The target was the tRNA_anti-like protein from a Myxococcales bacterium.

Target sequence: MKSWTGMVALLVLALLACKQKPAVKKAPEMKVSAQTLRADYEANEAAADQKYKGKVLEVSGAITAIESDFSDNPVIRLYTGDLMGASARGLSKAEAAKLAKDQRIIIICTGDGELVGSPQLRDCRMP

Starting minibinder sequence: SNMEEKIDNKINHLYNLVFGEELTEERRKEVALLIEKLAPKISKSQAEFYLKVAEELLKKLKDKETRVKLEKTIEHIKRIKNA

Backbone model:
């Protein structure tokens, strides 16, 4: 008499239970403008990374451009007071198509450091 | 996202500034500095497109000192491209 069949069934159910946790969109941990992001990174990059990098942020700002990267994914450029702006990635083409230059938006993103003075934002979604 | 994707995005932004907008000379000098600062971070696969951006800006730049620095940056990009 072998109980091996019962052990395999329990293992499969346990694995399925572990995989049942759905992906949960994190609520924003703080609110910040694109201009404030830029100012904080200019003042002290290490401190700004501690405050923002990897954190879910509600970001406000005016759109200066709607661009595409080399993979044809939308990049939303937000006004920061300089030429580089903040780069926001993660919106679908359909979401980006509803946006326009000079529009003031609120967007939920994960902080992703800075590159050559430009705050980087990833996994962006509309509220 | 990975560093190469962030750099691609920045190269695209610089492209749009140089090709898509009419910049003042002061802004051209600012873009030239940004090209210089980003150049050490690019990969071989990014070099050809980045070179097009830098060379187009050089055509438009007037300031002699900035032009000299940008020409040196272009030489660096060409070395990456040909590595």
């Amino acid at each position: 008499m072998k109980s091996w069949t019962g052990m395999v069934a329990l293992l499969v159910l346990a694995l399925l239970a572990c995989k049942q946790k759905p992906a949960v969109k994190k609520a924003p941990e703080m609110k910040v403008s694109a201009q404030t992001l830029r100012a904080d990174y200019e003042a002290n990059e290490a401190a700004a990374d501690q405050k923002y990098k990897g954190k879910v942020l509600e970001v406000s700002g005016a759109i200066t451009a709607i661009e595409s990267d080399f993979s044809d994914n939308p990049v939303i450029r937000l006004y920061t007071g300089d030429l580089m702006g903040a780069s926001a990635r993660g919106l679908s083409k359909a979401e980006a198509a509803k946006l326009a230059k000079d529009q003031r938006i609120i967007i939920i993103c994960t902080g992703d450091g800075e590159l050559v003075g430009s705050p980087q934002l990833r996994d962006c979604r509309m509220p | 996202s990975n560093m190469e994707e962030k750099i691609d995005n920045k190269i695209n932004h610089l492209y749009n500034l140089v090709f898509g907008e009419e910049l003042t000379e002061e802004r051209r000098k600012e873009v030239a500095l940004l090209i210089e600062k980003l150049a050490p971070k690019i990969s071989k696969s990014q070099a050809e497109f980045y070179l097009k951006v830098a060379e187009e800006l050089l055509k438009k730049l007037k300031d002699k000192e900035t032009r000299v620095k940008l020409e040196k940056t272009i030489e660096h990009i060409k070395r990456i491209k040909n590595a």

All structures, and the effects of every sequence change, were computed rather than measured.

The first step was R27→W, in the binder's second helix. In this variant, the predicted interaction with the target was weakened. R27 had rested against the target's L83, but with tryptophan the binder could not be placed reliably, so the cause stayed unclear. The starting design remained the parent sequence.

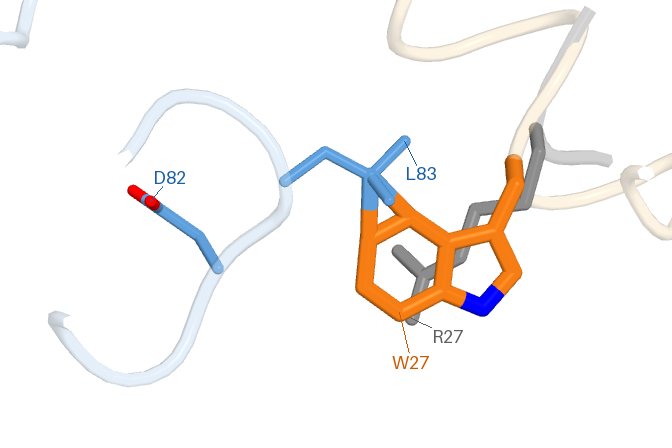
R27→W near target D82 and L83, with the old side chain gray, the new one orange and target residues blue. In every panel, a dashed line is a polar contact in that particular model; the discussion ignores those that don't recur across predictions.

Carrying L34→F, also in the second helix, the binder formed a predicted interaction far stronger than that of the parent sequence. Leucine had touched only target M84, whereas phenylalanine also reached V116. Nearby, binder L14 and L17 settled against target M84 and L83, although hydrogen bonds to target S87 were lost. The replacement probably seated the binder better on this hydrophobic patch, and it was kept.

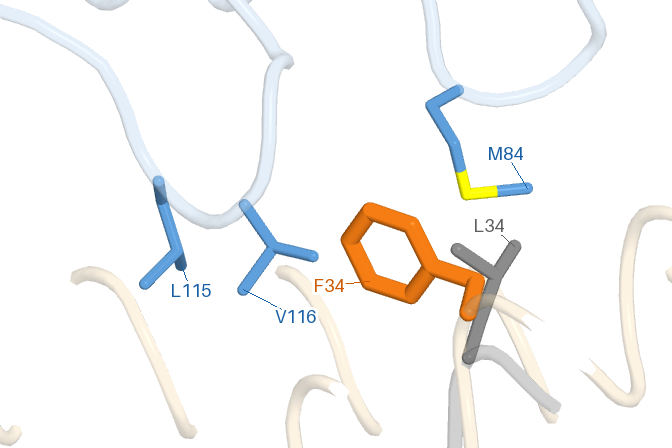
L34→F beside target M84, L115 and V116.

With H13→N in the first helix and E30→K in the second, the binder was predicted to bind far worse than the parent sequence. H13 had lain against target R77 and M84, and both original residues had hydrogen-bonded to the backbone of target L83. The variant had no dependable placement, and neither replacement could be blamed alone.

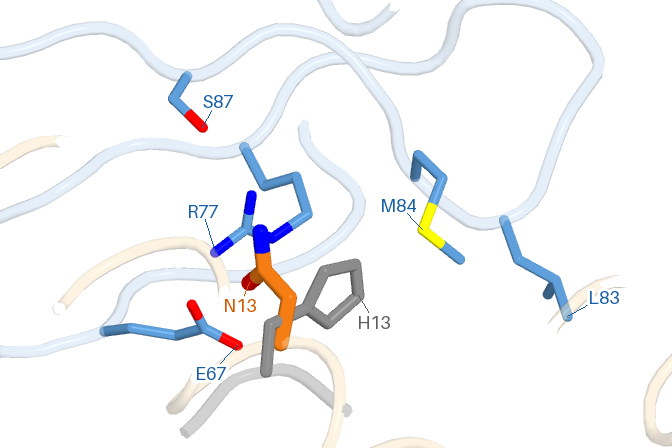
H13→N, laid onto the parent's pose, with target E67, R77, L83 and M84.

Judged against the parent sequence, the I7→M variant's modelled hold on the target was far looser. Both side chains met target L115 from the first helix, and only the contact between binder N9 and target R89 disappeared. The stiffer, branched isoleucine may have fitted better, but the contacts hardly explained so large a loss.

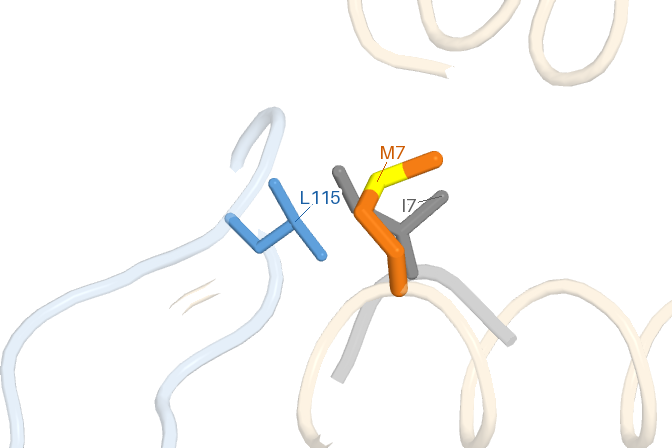
I7→M next to target L115.

In the E71→R variant, the predicted interaction was preserved. Neither residue made lasting contact with the target from this position in the fourth helix, which probably explained why reversing the charge mattered little. The parent sequence stood.

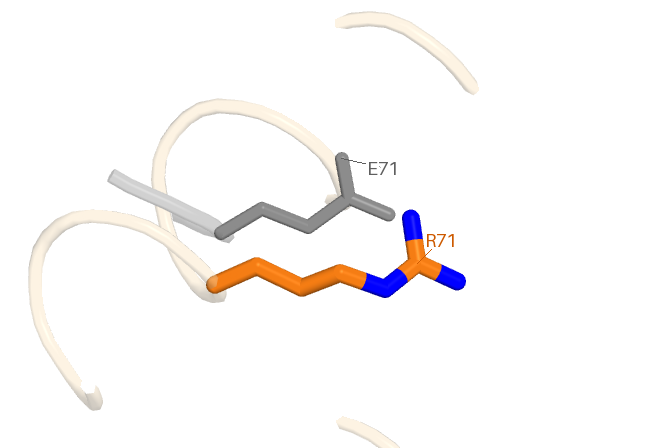
E71→R, with no target residue close enough to be drawn.

Carrying N12→R in the first helix together with R27→E, the binder formed a stronger predicted interaction than the parent sequence. N12 had touched target F70. Arginine kept that contact, reached the target's acidic D69 and hydrogen-bonded to its S68 backbone. Binder E27 still leaned on target L83, while binder N16 gained a hydrogen bond to target E67. A positive charge plausibly suited this acidic stretch, but the credit could not be divided. Both replacements were carried forward.

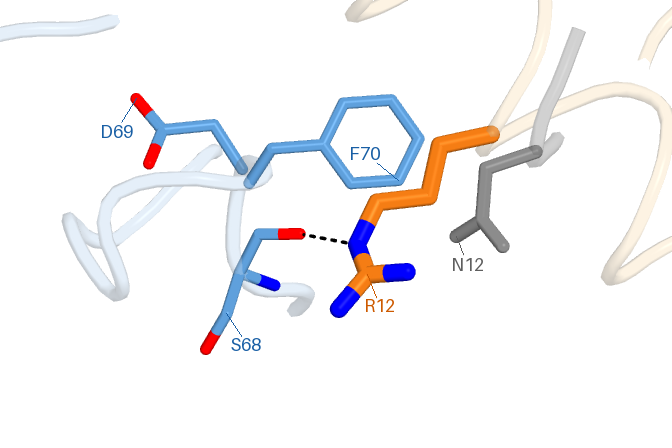
N12→R beside target S68, D69 and F70.

With K10→A, in the first helix, the binder was expected to bind better than the parent sequence. Lysine had hydrogen-bonded to the target's S118 and M84 backbone, but had also held a positive charge near target R77. Alanine only grazed the surface, while binder H13 gained hydrogen bonds to the target's E67 and L83 backbone. Relief from repulsion may have outweighed the lost bonds. A10 joined the parent sequence.

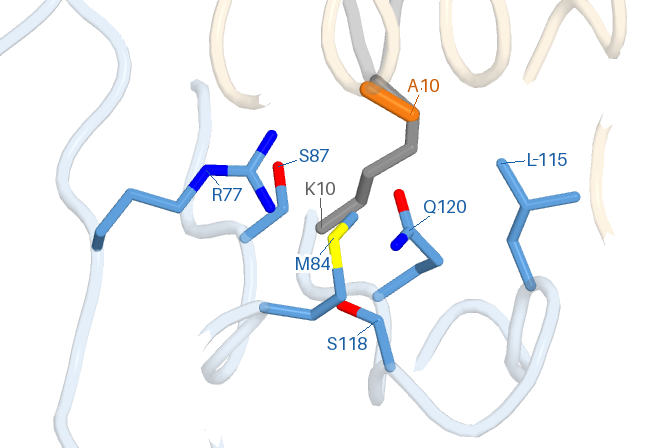
K10→A among target R77, M84, L115 and S118.

Judged against this new parent sequence, the F34→Y variant's computed hold was neither firmer nor looser. Both rings lay against target D82 and M84, and the tyrosine hydroxyl added a hydrogen bond to D82. That bond perhaps only repaid the cost of displacing water, and F34 stayed.

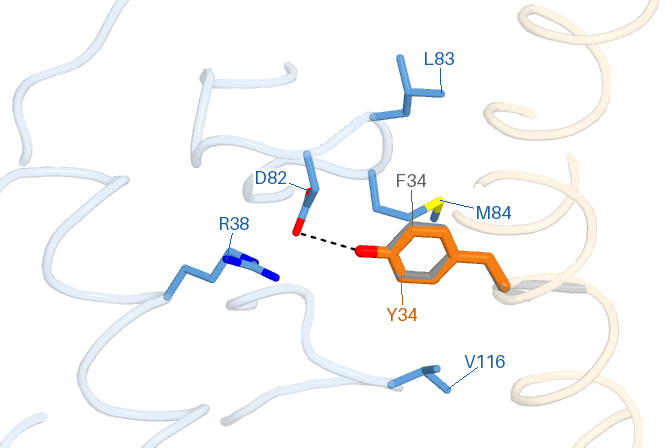
F34→Y near target D82, L83, M84 and V116.

In the variant combining R12→N and E30→K, the predicted interaction was preserved. Asparagine kept the bond to the target's S68 backbone but left D69. K30 gave up the glutamate's contacts with target D82 and L83, while removing a negative charge from beside D82, so losses and relief may have cancelled. Neither was kept. This tolerance of K30 cast suspicion on H13→N in the earlier pair, although the parent sequence had since changed.

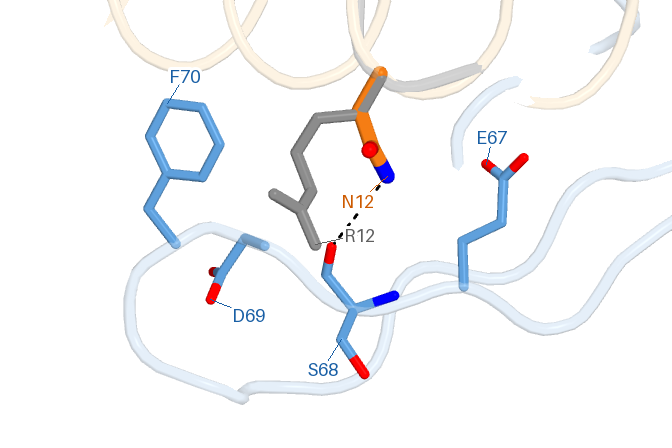
R12→N alongside target E67, S68, D69 and F70.

Carrying L17→K in the first helix and K41→E in the second, the binder formed a weaker predicted interaction than the parent sequence. K17 still touched target L83, but E41 lost the lysine's contacts with target L115 and V116. Either a new charge beside a hydrophobic residue or the loss of lysine's long carbon chain could have been responsible.

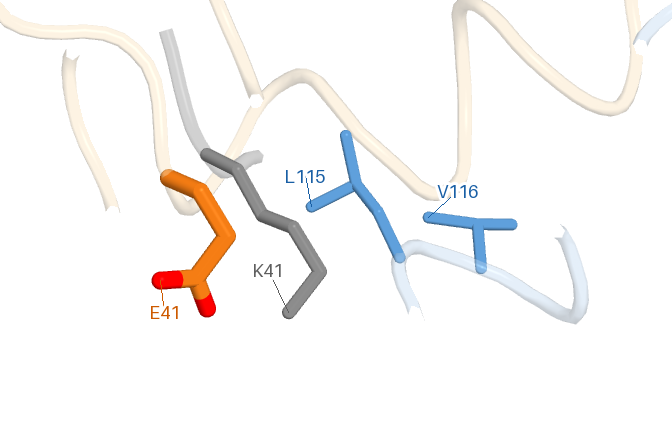
K41→E near target L115 and V116.

With F34→L and K37→L, both in the second helix, the binder was predicted to bind far worse than the parent sequence. F34 had covered target D82 and M84, and K37 had lain along target V116. No trustworthy arrangement emerged for the variant. Undoing the earlier replacement at 34 was a plausible cause, but K37→L was never tested alone.

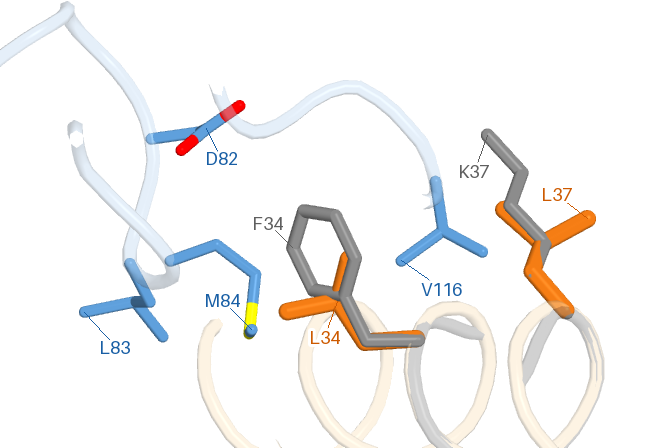
F34→L and K37→L, laid onto the parent's pose, with target D82, L83, M84 and V116.

The next step paired S1→E with R12→K, and the modelled hold was neither firmer nor looser. Position 1, at the binder's tip, had no stable partner before or after. K12 kept the bond to the target's S68 backbone and the D69 contact, and also touched F70. Lysine apparently could stand in for arginine, but the parent sequence was retained.

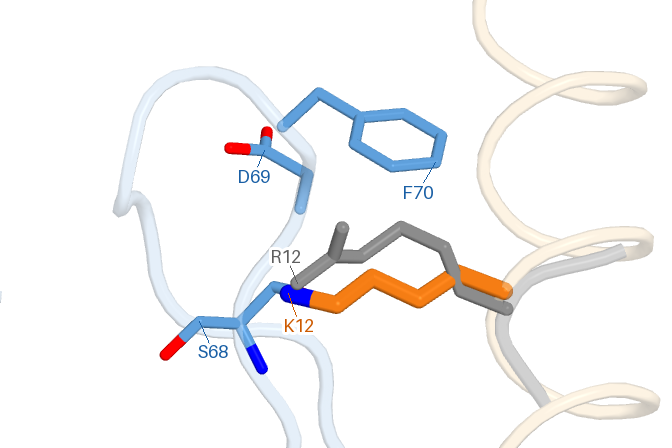
R12→K beside target S68, D69 and F70.

In the variant with S1→K and L38→I, the predicted interaction was preserved. The tip again made no lasting contact. In the second helix, isoleucine kept the leucine's contact with target V116 but lost L115, suggesting some slack at this spot. Neither replacement was adopted.

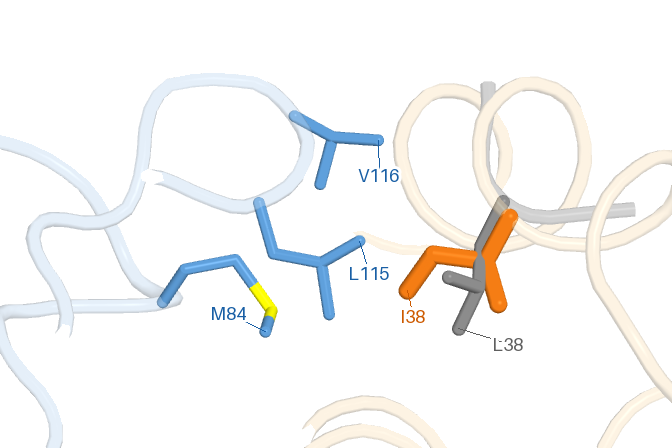
L38→I near target M84, L115 and V116.

Carrying L38→M, the binder formed a computed interaction that matched that of the parent sequence. Flexible, hydrophobic methionine met target L115 and V116 just as leucine had, so it seemingly offered nothing new, and L38 remained.

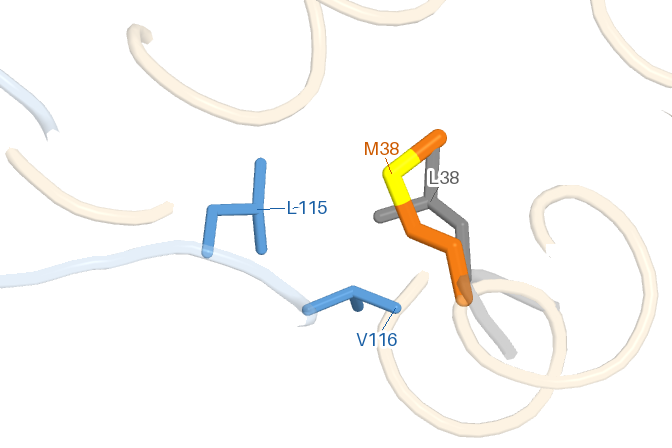
L38→M next to target L115 and V116.

With S1→D alone, the binder was expected to bind like the parent sequence. Neither serine nor aspartate engaged the target steadily, consistent with charge mattering little at this end of the chain. Serine stayed.

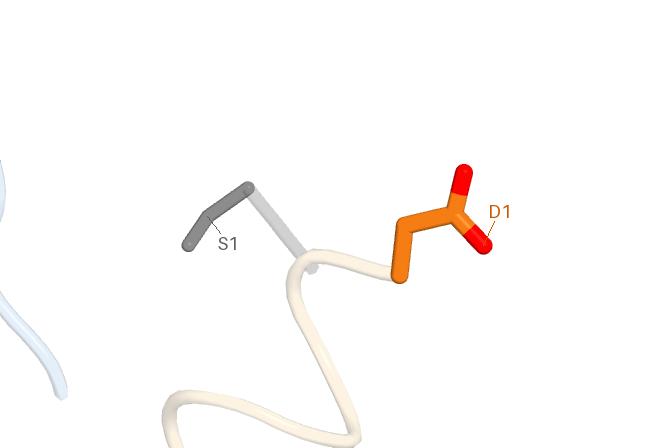
S1→D, with the old binder laid onto the new pose and no target residue near enough to draw.

Judged against the parent sequence, the F34→T variant's predicted hold was about as firm. Threonine lost target D82 but kept M84, and it was not adopted. An aromatic ring therefore appeared dispensable in this background. Since leucine had also touched M84, the contacts did not fully explain its poorer showing.

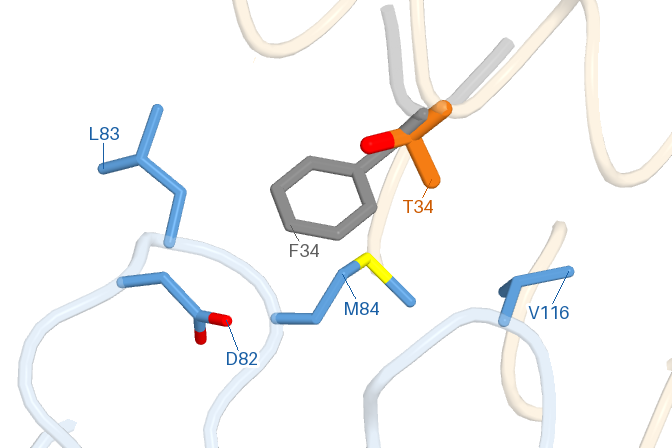
F34→T near target D82, L83, M84 and V116.

In the variant with N9→W and E30→Y, the predicted interaction was preserved. From the first helix, W9 kept a backbone hydrogen bond to target R77 and spread over the target's R77, G85, A86, S87 and S118. Y30 exchanged repulsion with target D82 for a hydrogen bond. However, binder H13 let go of target E67, and binder K6 lost its packing against target D112, possibly offsetting those gains. The parent sequence stood.

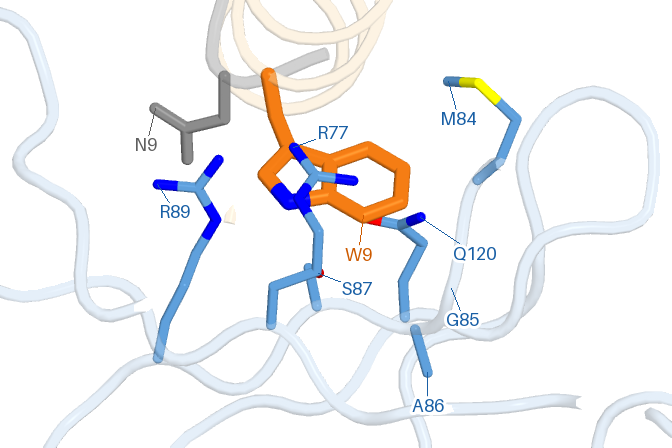
N9→W among target R77, G85, A86 and S87.

The best design overall carried K10→A, N12→R, R27→E and L34→F. Its interface was modelled with confidence, and it was predicted to bind far better than the starting design.

Final sequence: SNMEEKIDNAIRHLYNLVFGEELTEEERKEVALFIEKLAPKISKSQAEFYLKVAEELLKKLKDKETRVKLEKTIEHIKRIKNA

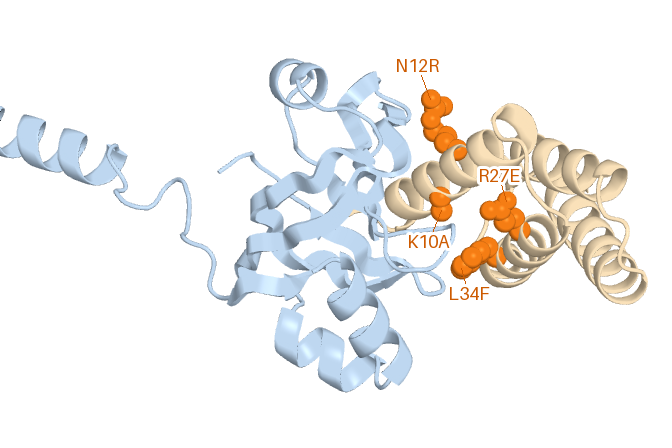
The final complex, with the target pale blue, the binder pale orange and the side chains that differ from the start as orange spheres.

The predictions favored a binder that covered two hydrophobic pairs on the target. L83 and M84 were met by binder L14, L17 and F34, with tyrosine or threonine also tolerated at 34. Target L115 and V116 were met by binder I7, a hydrophobic residue at 38, and the long side chains of K37 and K41. On the polar side, the favored design bonded H13 and N16 to target E67 and paired K6 with target D112. It also had a small, neutral residue at 10 near target R77, and a hydrogen-bond donor at 12 for the target's S68 backbone.

The predictions disfavored binder lysine at 10, methionine at 7, tryptophan at 27 and leucine at 34, as well as the paired replacements that removed H13, K37, or L17 and K41. Binder positions 1 and 71 seemed indifferent to charge, and extra contacts alone did not guarantee a firmer predicted hold.